Side-chain changes in a minibinder against a gammaproteobacterial orphan protein

Target, an orphan protein from Gammaproteobacteria (possibly one domain of it): MTQQQNSEAEKIELEHQAAKLFMRWYEHDTGKQIRHLWHNKPIKPDVSCRFEGARLDIEVAHLYGSEQEAMQILGRELSEQTRYELHQLQAVSDPHSRLLSALNRILASKASKHYKTKRVWLLIRNAHPAWSTDEIRALQHNIEVPVDHPFEQIWILGDFQGHTGIVQLYP

Starting binder, 63 residues: MSEAEIRARIRTLRRRLRDTRRYVREERAANGNNTLTLRIYIFQARFVEELIRPSQARLRAMQ

Structure prediction before any mutation:
Amino acid sequence: MTQQQNSEAEKIELEHQAAKLFMRWYEHDTGKQIRHLWHNKPIKPDVSCRFEGARLDIEVAHLYGSEQEAMQILGRELSEQTRYELHQLQAVSDPHSRLLSALNRILASKASKHYKTKRVWLLIRNAHPAWSTDEIRALQHNIEVPVDHPFEQIWILGDFQGHTGIVQLYP
Amino acid sequence: MSEAEIRARIRTLRRRLRDTRRYVREERAANGNNTLTLRIYIFQARFVEELIRPSQARLRAMQ
């Protein structure tokens, strides 16, 4: 319970960080401002802001290779043997295939969601330290955006630190 | 994987490790030792180290 409560607070902090980094890059790339970020705990979408004089809601997801990688990257305990086995599998796997599979899984999962609000964007923050914005751009035409989804726009923040920009997946 | 492909992967991962270690130093200097961001960067660096290790072992076995 204490671990789960800390995990929820950390998730909120990470979602807020991701949105702030995205808003900075969005303004840099487009010249359009997004301002006044707040978090909608526990209601979805995760965060909201002001864009073009109106409310814009943003659903946030973090891109990892697996649930076990997410636990490891976020500092949750895994046994050393389990961590070793996960890293062996990841190290020999085709990074192309793993990155695409992870993105397609997030997109499929989020596409099935329903929101009460009218303007929702999806923001995927790349949290995998071995995957880069350049790799994501190179694979962009292979990323499967579902035909039927609730998002007005879908974006990737290319690295966890927000140093390498954003990639638009939809439209 | 060929020897050349393994070497390229190790080079890429080492560059990522160097950058992530820099992020650790910068975060610690700016915000101290107890931030969520610092904890994540430390784990990311450890994660990259664990990705490098088996690739290095494979390369040594090929030589």
């Amino acid at each position: 319970m204490t671990q789960q409560q800390n995990s929820e607070a950390e998730k909120i902090e990470l979602e807020h960080q991701a949105a702030k980094l995205f808003m900075r890059w969005y303004e840099h790339d487009t010249g359009k401002q997004i301002r006044h970020l707040w978090h909608n705990k526990p209601i979805k979408p995760d965060v909201s802001c002001r864009f073009e004089g109106a409310r814009l809601d943003i659903e946030v997801a973090h891109l990892y290779g697996s649930e076990q990688e997410a636990m490891q990257i976020l500092g949750r305990e895994l046994s050393e043997q389990t961590r070793y086995e996960l890293h062996q599998l990841q190290a020999v796997s085709d990074p192309h295939s793993r990155l695409l599979s992870a993105l397609n899984r997030i997109l499929a999962s989020k596409a099935s969601k329903h929101y009460k609000t009218k303007r929702v964007w999806l923001l995927i923050r790349n949290a995998h330290p071995a995957w880069s914005t350049d790799e994501i751009r190179a694979l962009q035409h292979n990323i499967e955006v579902p035909v039927d989804h609730p998002f007005e726009q879908i974006w990737i923040l290319g690295d966890f630190q927000g140093h390498t920009g954003i990639v638009q997946l939809y439209p | 994987m060929s020897e050349a492909e393994i070497r390229a992967r190790i080079r890429t991962l080492r560059r990522r490790l160097r950058d992530t270690r820099r992020y650790v130093r910068e975060e610690r200097a700016a915000n101290g030792n107890n931030t969520l961001t610092l904890r994540i960067y430390i784990f990311q660096a450890r994660f990259v180290e664990e990705l490098i290790r088996p690739s290095q072992a494979r390369l040594r076995a090929m030589q």

The site combines the target's helical residues around Leu14, Ile73 and Gln90 with loops at Ala127–Ser132 and Phe160–His163. The binder's second helix makes most of the starting contacts, while its first reaches Pro95, Ala130, Glu135, Gln161 and His163. Residues numbered above 63 always belong to the target. All structures and binding effects here are computed, not measured. Each design alters the incumbent, the best binder so far.

With Phe43→Gln/Gln44→His, the binder likely ranks above the starting design. Gln43 touches Gly75 as phenylalanine did. His44 keeps the hydrogen bond to the Ala127 backbone and the packing on Pro129, and trades a hydrogen bond to Gln161 for contact with Phe160. A ring that can both pack and hydrogen-bond may suit this spot, although neither change is tested alone. Both are carried forward.

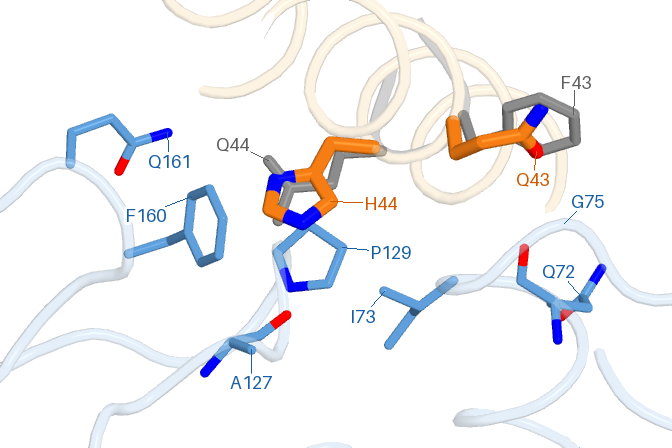
Phe43→Gln/Gln44→His near Gly75, Ala127, Pro129 and Phe160, with old side chains gray, new ones orange and target residues blue. Dashes in these pictures mark polar contacts in a single prediction; the description keeps to bonds found in a majority of the models.

The Tyr23→Gly variant is predicted to keep its affinity. Tyrosine packs on Gln161 and His163 and hydrogen-bonds to the latter, whereas glycine only grazes Gln161. The ring apparently contributes little, but the incumbent stays.

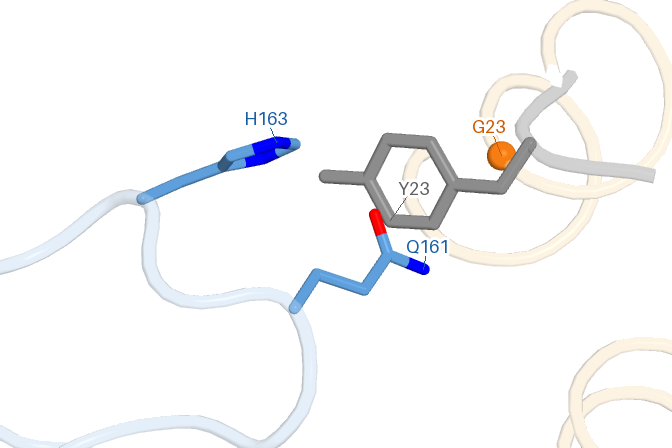
Tyr23→Gly beside Gln161 and His163.

The Tyr23→Asp/Glu50→Asp variant, set against the incumbent, is an equivalent binder in the model. Asp23 hydrogen-bonds to Gln161 and His163, while the shorter Asp50 still touches His87 but loses glutamate's hydrogen bonds to it and Gln72. These polar contacts may matter little, or the effects may cancel.

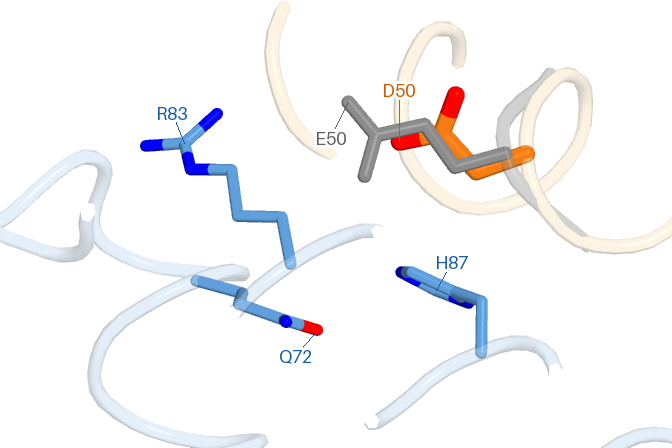
Glu50→Asp with Gln72, Arg83 and His87.

With Phe47→Leu, the binder likely outranks the incumbent. Leucine retains Glu69, Gln72, Ile73 and Pro129 and gives up His87 and His128. Nearby, binder Gln43 gains contact with Gln72, and His44 with Ile73, suggesting that a smaller nonpolar side chain lets the helix settle more closely. Leu47 is retained.

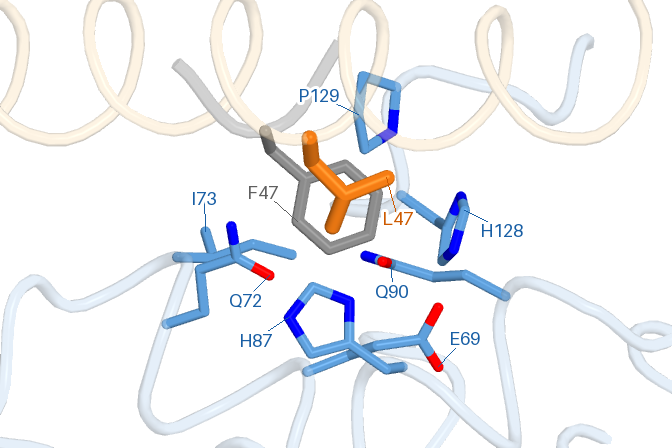
Phe47→Leu among Glu69, Gln72, Ile73, His87, His128 and Pro129.

The Arg16→Lys variant is expected to lose affinity. Arginine hydrogen-bonds to the Ala130 backbone and Ser132 and forms a salt bridge with Glu135; lysine merely rests on Ala130. Charge is conserved, so the loss probably reflects the reach and multiple hydrogen-bond donors of the guanidinium group.

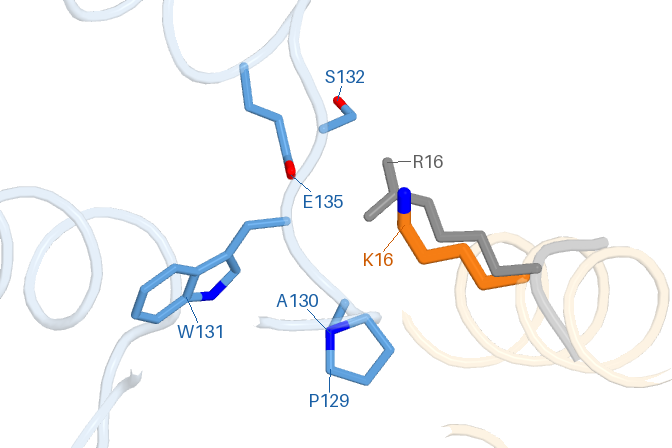
Arg16→Lys beside Ala130, Ser132 and Glu135.

The Thr37→Ile/Tyr41→Pro/Gln43→Met/Leu47→Met variant is a much weaker binder than the incumbent in the model. The pose shifts: Ile37 cannot make threonine's hydrogen bond to target Gln17, Pro41 loses Gln161, and both methionines leave Gln72 and Ile73, reaching Arg76, Leu78 or Leu86 instead. Proline within a helix is a plausible cause, but its effect is not isolated.

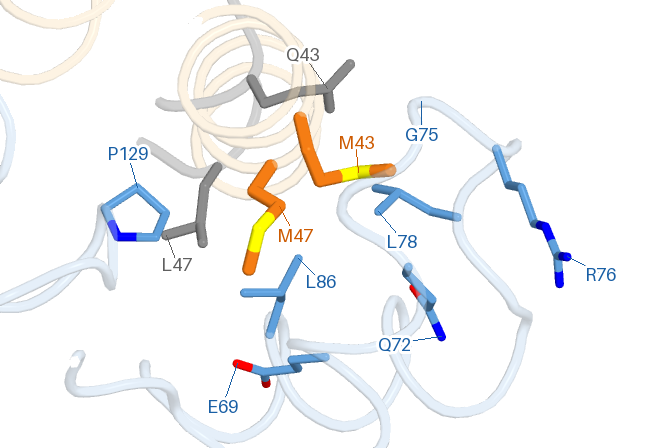
Gln43→Met/Leu47→Met with Glu69, Gln72, Arg76, Leu78, Leu86 and Pro129.

With Glu3→Ile/Arg9→Tyr/Glu49→Arg/Pro54→Leu, the binder likely ranks above the incumbent. Leu54 packs on Gln90 and Ala91, where proline only brushed Gln90, and may also regularize the helix. Tyr9 lies on Pro95 as arginine did, and positions 3 and 49 make no lasting contact before or after. Binder Met1 and Leu13 gain contacts with Pro95 and Ala130, respectively. Credit cannot be divided, and all four changes pass to the new incumbent.

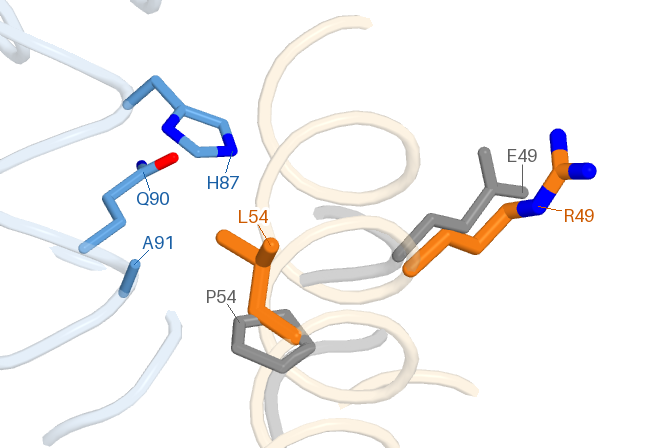
Glu49→Arg/Pro54→Leu with His87, Gln90 and Ala91.

The Met1→Ile/Leu36→Phe variant loses predicted affinity. Ile1 largely lets go of Asp94 and Pro95. Phe36 meets the same target residues as leucine, Glu10, Glu13 and Leu14, but binder His44 and Leu47 lose Pro129. Either the loosened terminus or the bulkier ring could be responsible.

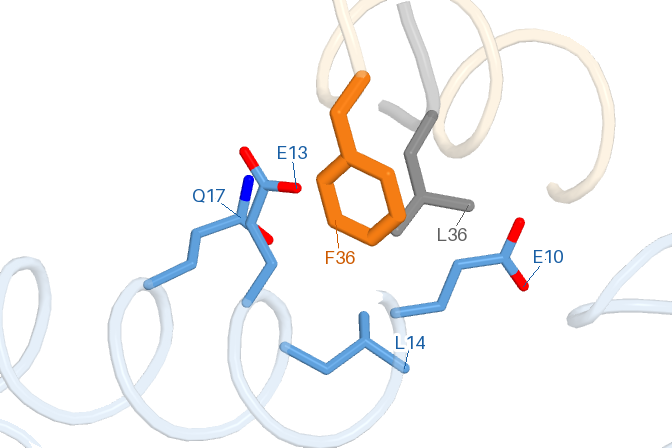
Leu36→Phe against target Glu10, Glu13, Leu14 and Gln17.

The Ile40→Tyr variant is modelled as a far weaker binder than the incumbent. Tyrosine keeps isoleucine's contacts with target Leu14 and Phe160, adds Leu74 and hydrogen-bonds to target Glu10. However, binder Tyr41 loses Phe160 and His44 loses Ile73. The ring seems too large for this nonpolar patch, gaining contacts at its neighbors' expense.

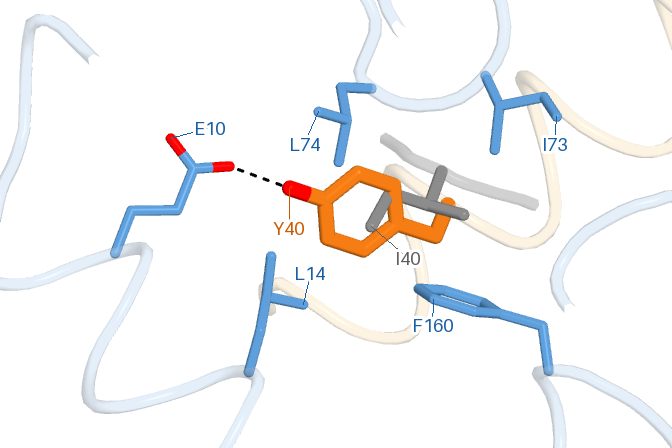
Ile40→Tyr among target Glu10, Leu14, Leu74 and Phe160.

With Met1→Asn/Leu36→Lys/Glu50→Ser/Leu54→Tyr, the binder likely falls far below the incumbent. No reliable binding geometry emerges, so new contacts cannot be read. Three of the changes replace nonpolar packing residues with more polar ones, which may together undermine the interface.

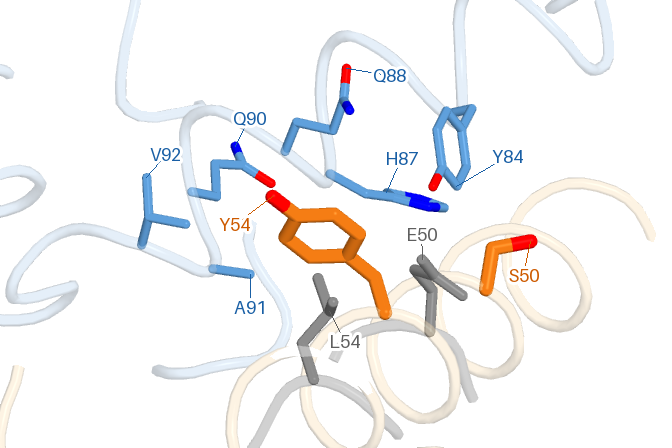
Glu50→Ser/Leu54→Tyr with His87, Gln90, Ala91 and Val92.

The Tyr23→Phe variant is expected to retain its affinity. Phenylalanine packs on Gln161 and His163 like tyrosine, so the hydroxyl appears dispensable. Binder Arg16 loses its salt bridge to Glu135 without evident cost, hinting that arginine's value extends beyond that bond. The incumbent keeps Tyr23.

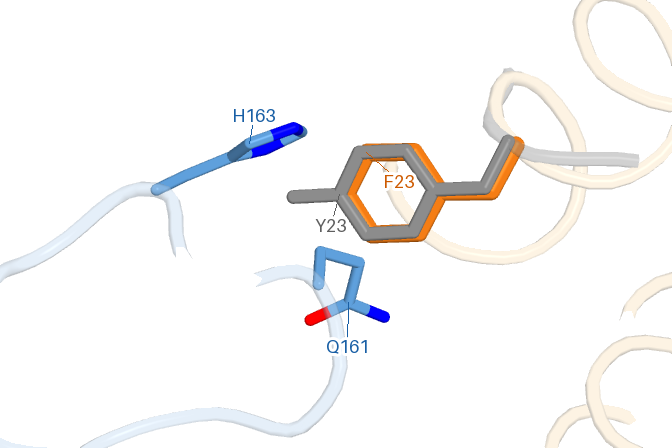
Tyr23→Phe beside Gln161 and His163.

The Leu36→Lys/Ile40→Val variant binds far more weakly than the incumbent in the model. Lys36 trades leucine's packing for a salt bridge with target Glu13, and Val40 leaves target Leu14 and Phe160 for Gln161. Binder Thr37 also loses its bond to target Gln17. The new ion pair apparently cannot compensate for uncovering target Leu14.

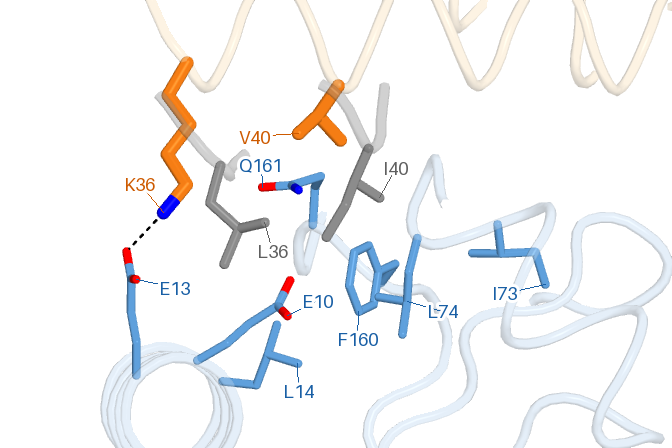
Leu36→Lys/Ile40→Val with target Glu13, Leu14, Phe160 and Gln161.

With Tyr23→Lys/Leu47→Arg/Leu51→Ala/Leu54→Met, the binder likely ranks far below the incumbent. The model cannot place it with confidence. Position 23 has been tolerant, so suspicion falls on replacing the three leucines that cover Ile73, Pro129, Gln90 and Ala91.

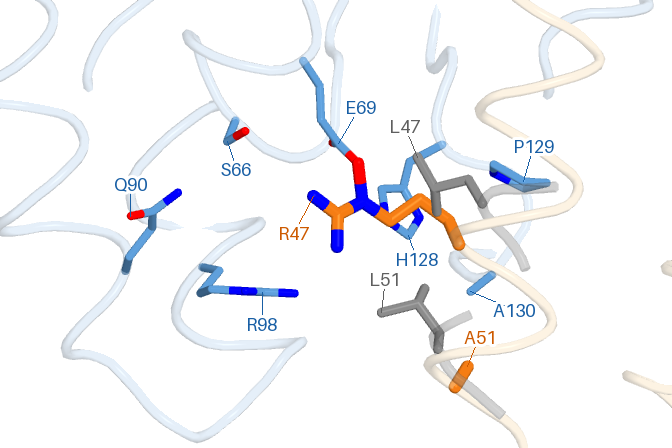
Leu47→Arg/Leu51→Ala with Glu69, Gln90, His128 and Pro129.

The Leu47→Lys variant suffers a large predicted loss of affinity. Lysine still touches Gln72 and Ile73 but loses Pro129, while binder His44 loses Ile73 and Leu51 loses Gln90. A charge is probably costly between these nonpolar target side chains, and no salt bridge offsets it.

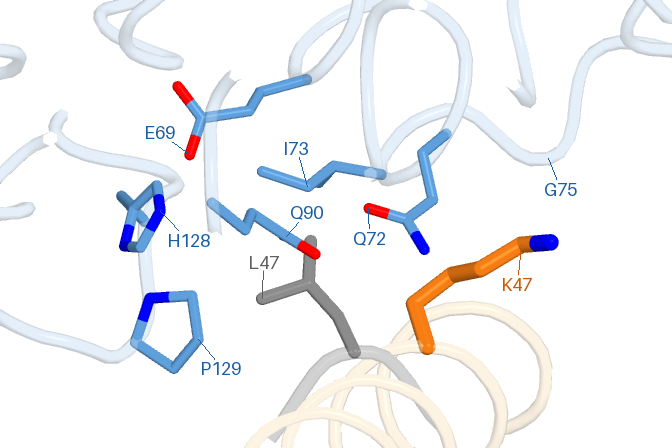
Leu47→Lys among Glu69, Gln72, Ile73 and Pro129.

The Met1→Lys/Arg39→His/Ile40→Glu/Leu54→His variant is computed to be a much weaker binder than the incumbent. It has no dependable pose. A carboxylate at position 40 would face nonpolar target Leu14 and Phe160, a likely penalty, though the other changes may contribute.

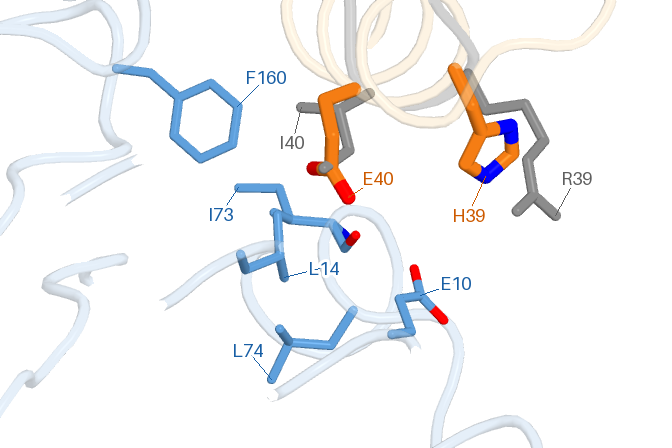
Arg39→His/Ile40→Glu with target Glu10, Leu14 and Phe160.

With Leu54→Gln, the binder likely ranks below the incumbent. Glutamine loses Ala91 and scarcely reaches Gln90, and binder Met1 and Tyr9 come away from Pro95. Since glutamine is also comfortable in a helix, leucine's nonpolar packing seems to matter in itself.

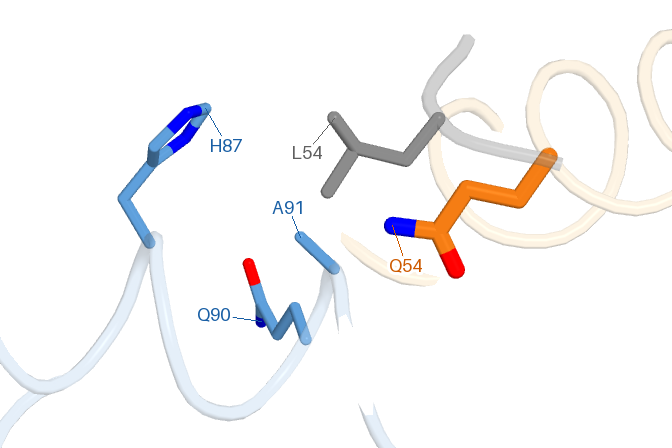
Leu54→Gln beside His87, Gln90 and Ala91.

The Arg39→Glu variant is predicted to hold its affinity. Arginine's salt bridge to target Glu10 disappears, and glutamate finds no stable partner. Tolerance of a charge reversal suggests that this ion pair adds little. The incumbent is unchanged.

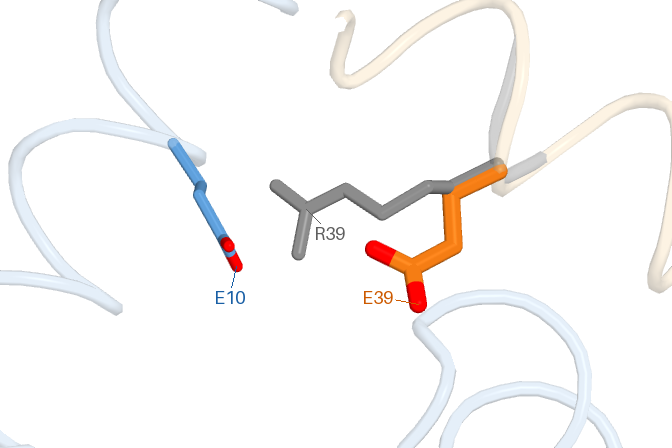
Arg39→Glu near target Glu10.

The Met1→Phe/Arg58→Asp variant, set against the incumbent, is a weaker binder in the model. Phe1 loses methionine's packing on Asp94 and Pro95, Asp58 loses arginine's faint contact with Ala91–Ser93, and binder Leu54 leaves Ala91. Both termini seem to loosen, but the two effects cannot be separated.

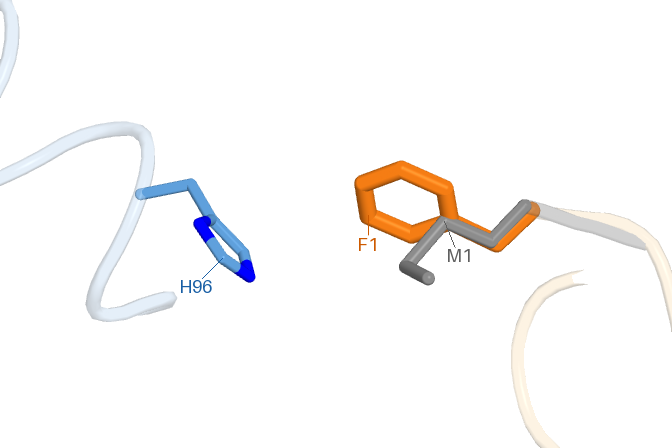
Met1→Phe near His96, with the old binder laid onto the new pose.

The best design carries Glu3→Ile/Arg9→Tyr/Phe43→Gln/Gln44→His/Phe47→Leu/Glu49→Arg/Pro54→Leu. It is predicted to bind far better than the starting design, with a confidently modelled interface.

Final binder: MSIAEIRAYIRTLRRRLRDTRRYVREERAANGNNTLTLRIYIQHARLVRELIRLSQARLRAMQ

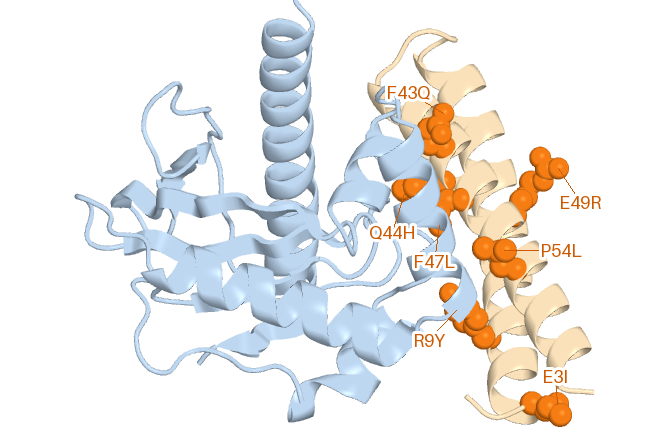
The final complex, with the target pale blue, the binder pale orange and side chains that differ from the start shown as orange spheres.

The predictions favor medium-sized aliphatic side chains along the binder's second helix: Ile40 on target Leu14 and Phe160, Leu47 between Ile73 and Pro129, and Leu54 on Gln90 and Ala91. On the first helix they favor arginine over lysine at position 16, facing Ser132 and Glu135. Evidence from combined changes also supports Leu36 on target Leu14, His44 at the Ala127 backbone with Gln43 alongside, Leu51 on Gln90, and Met1 on Pro95. Positions 23 and 39 appear permissive.

The predictions disfavor aromatic bulk at 40 and 47, charge at 47, glutamine at 54 and, less certainly, charge at 36 or 40 and proline in the second helix. In these models, an added hydrogen bond or salt bridge does not make up for disturbed nonpolar packing.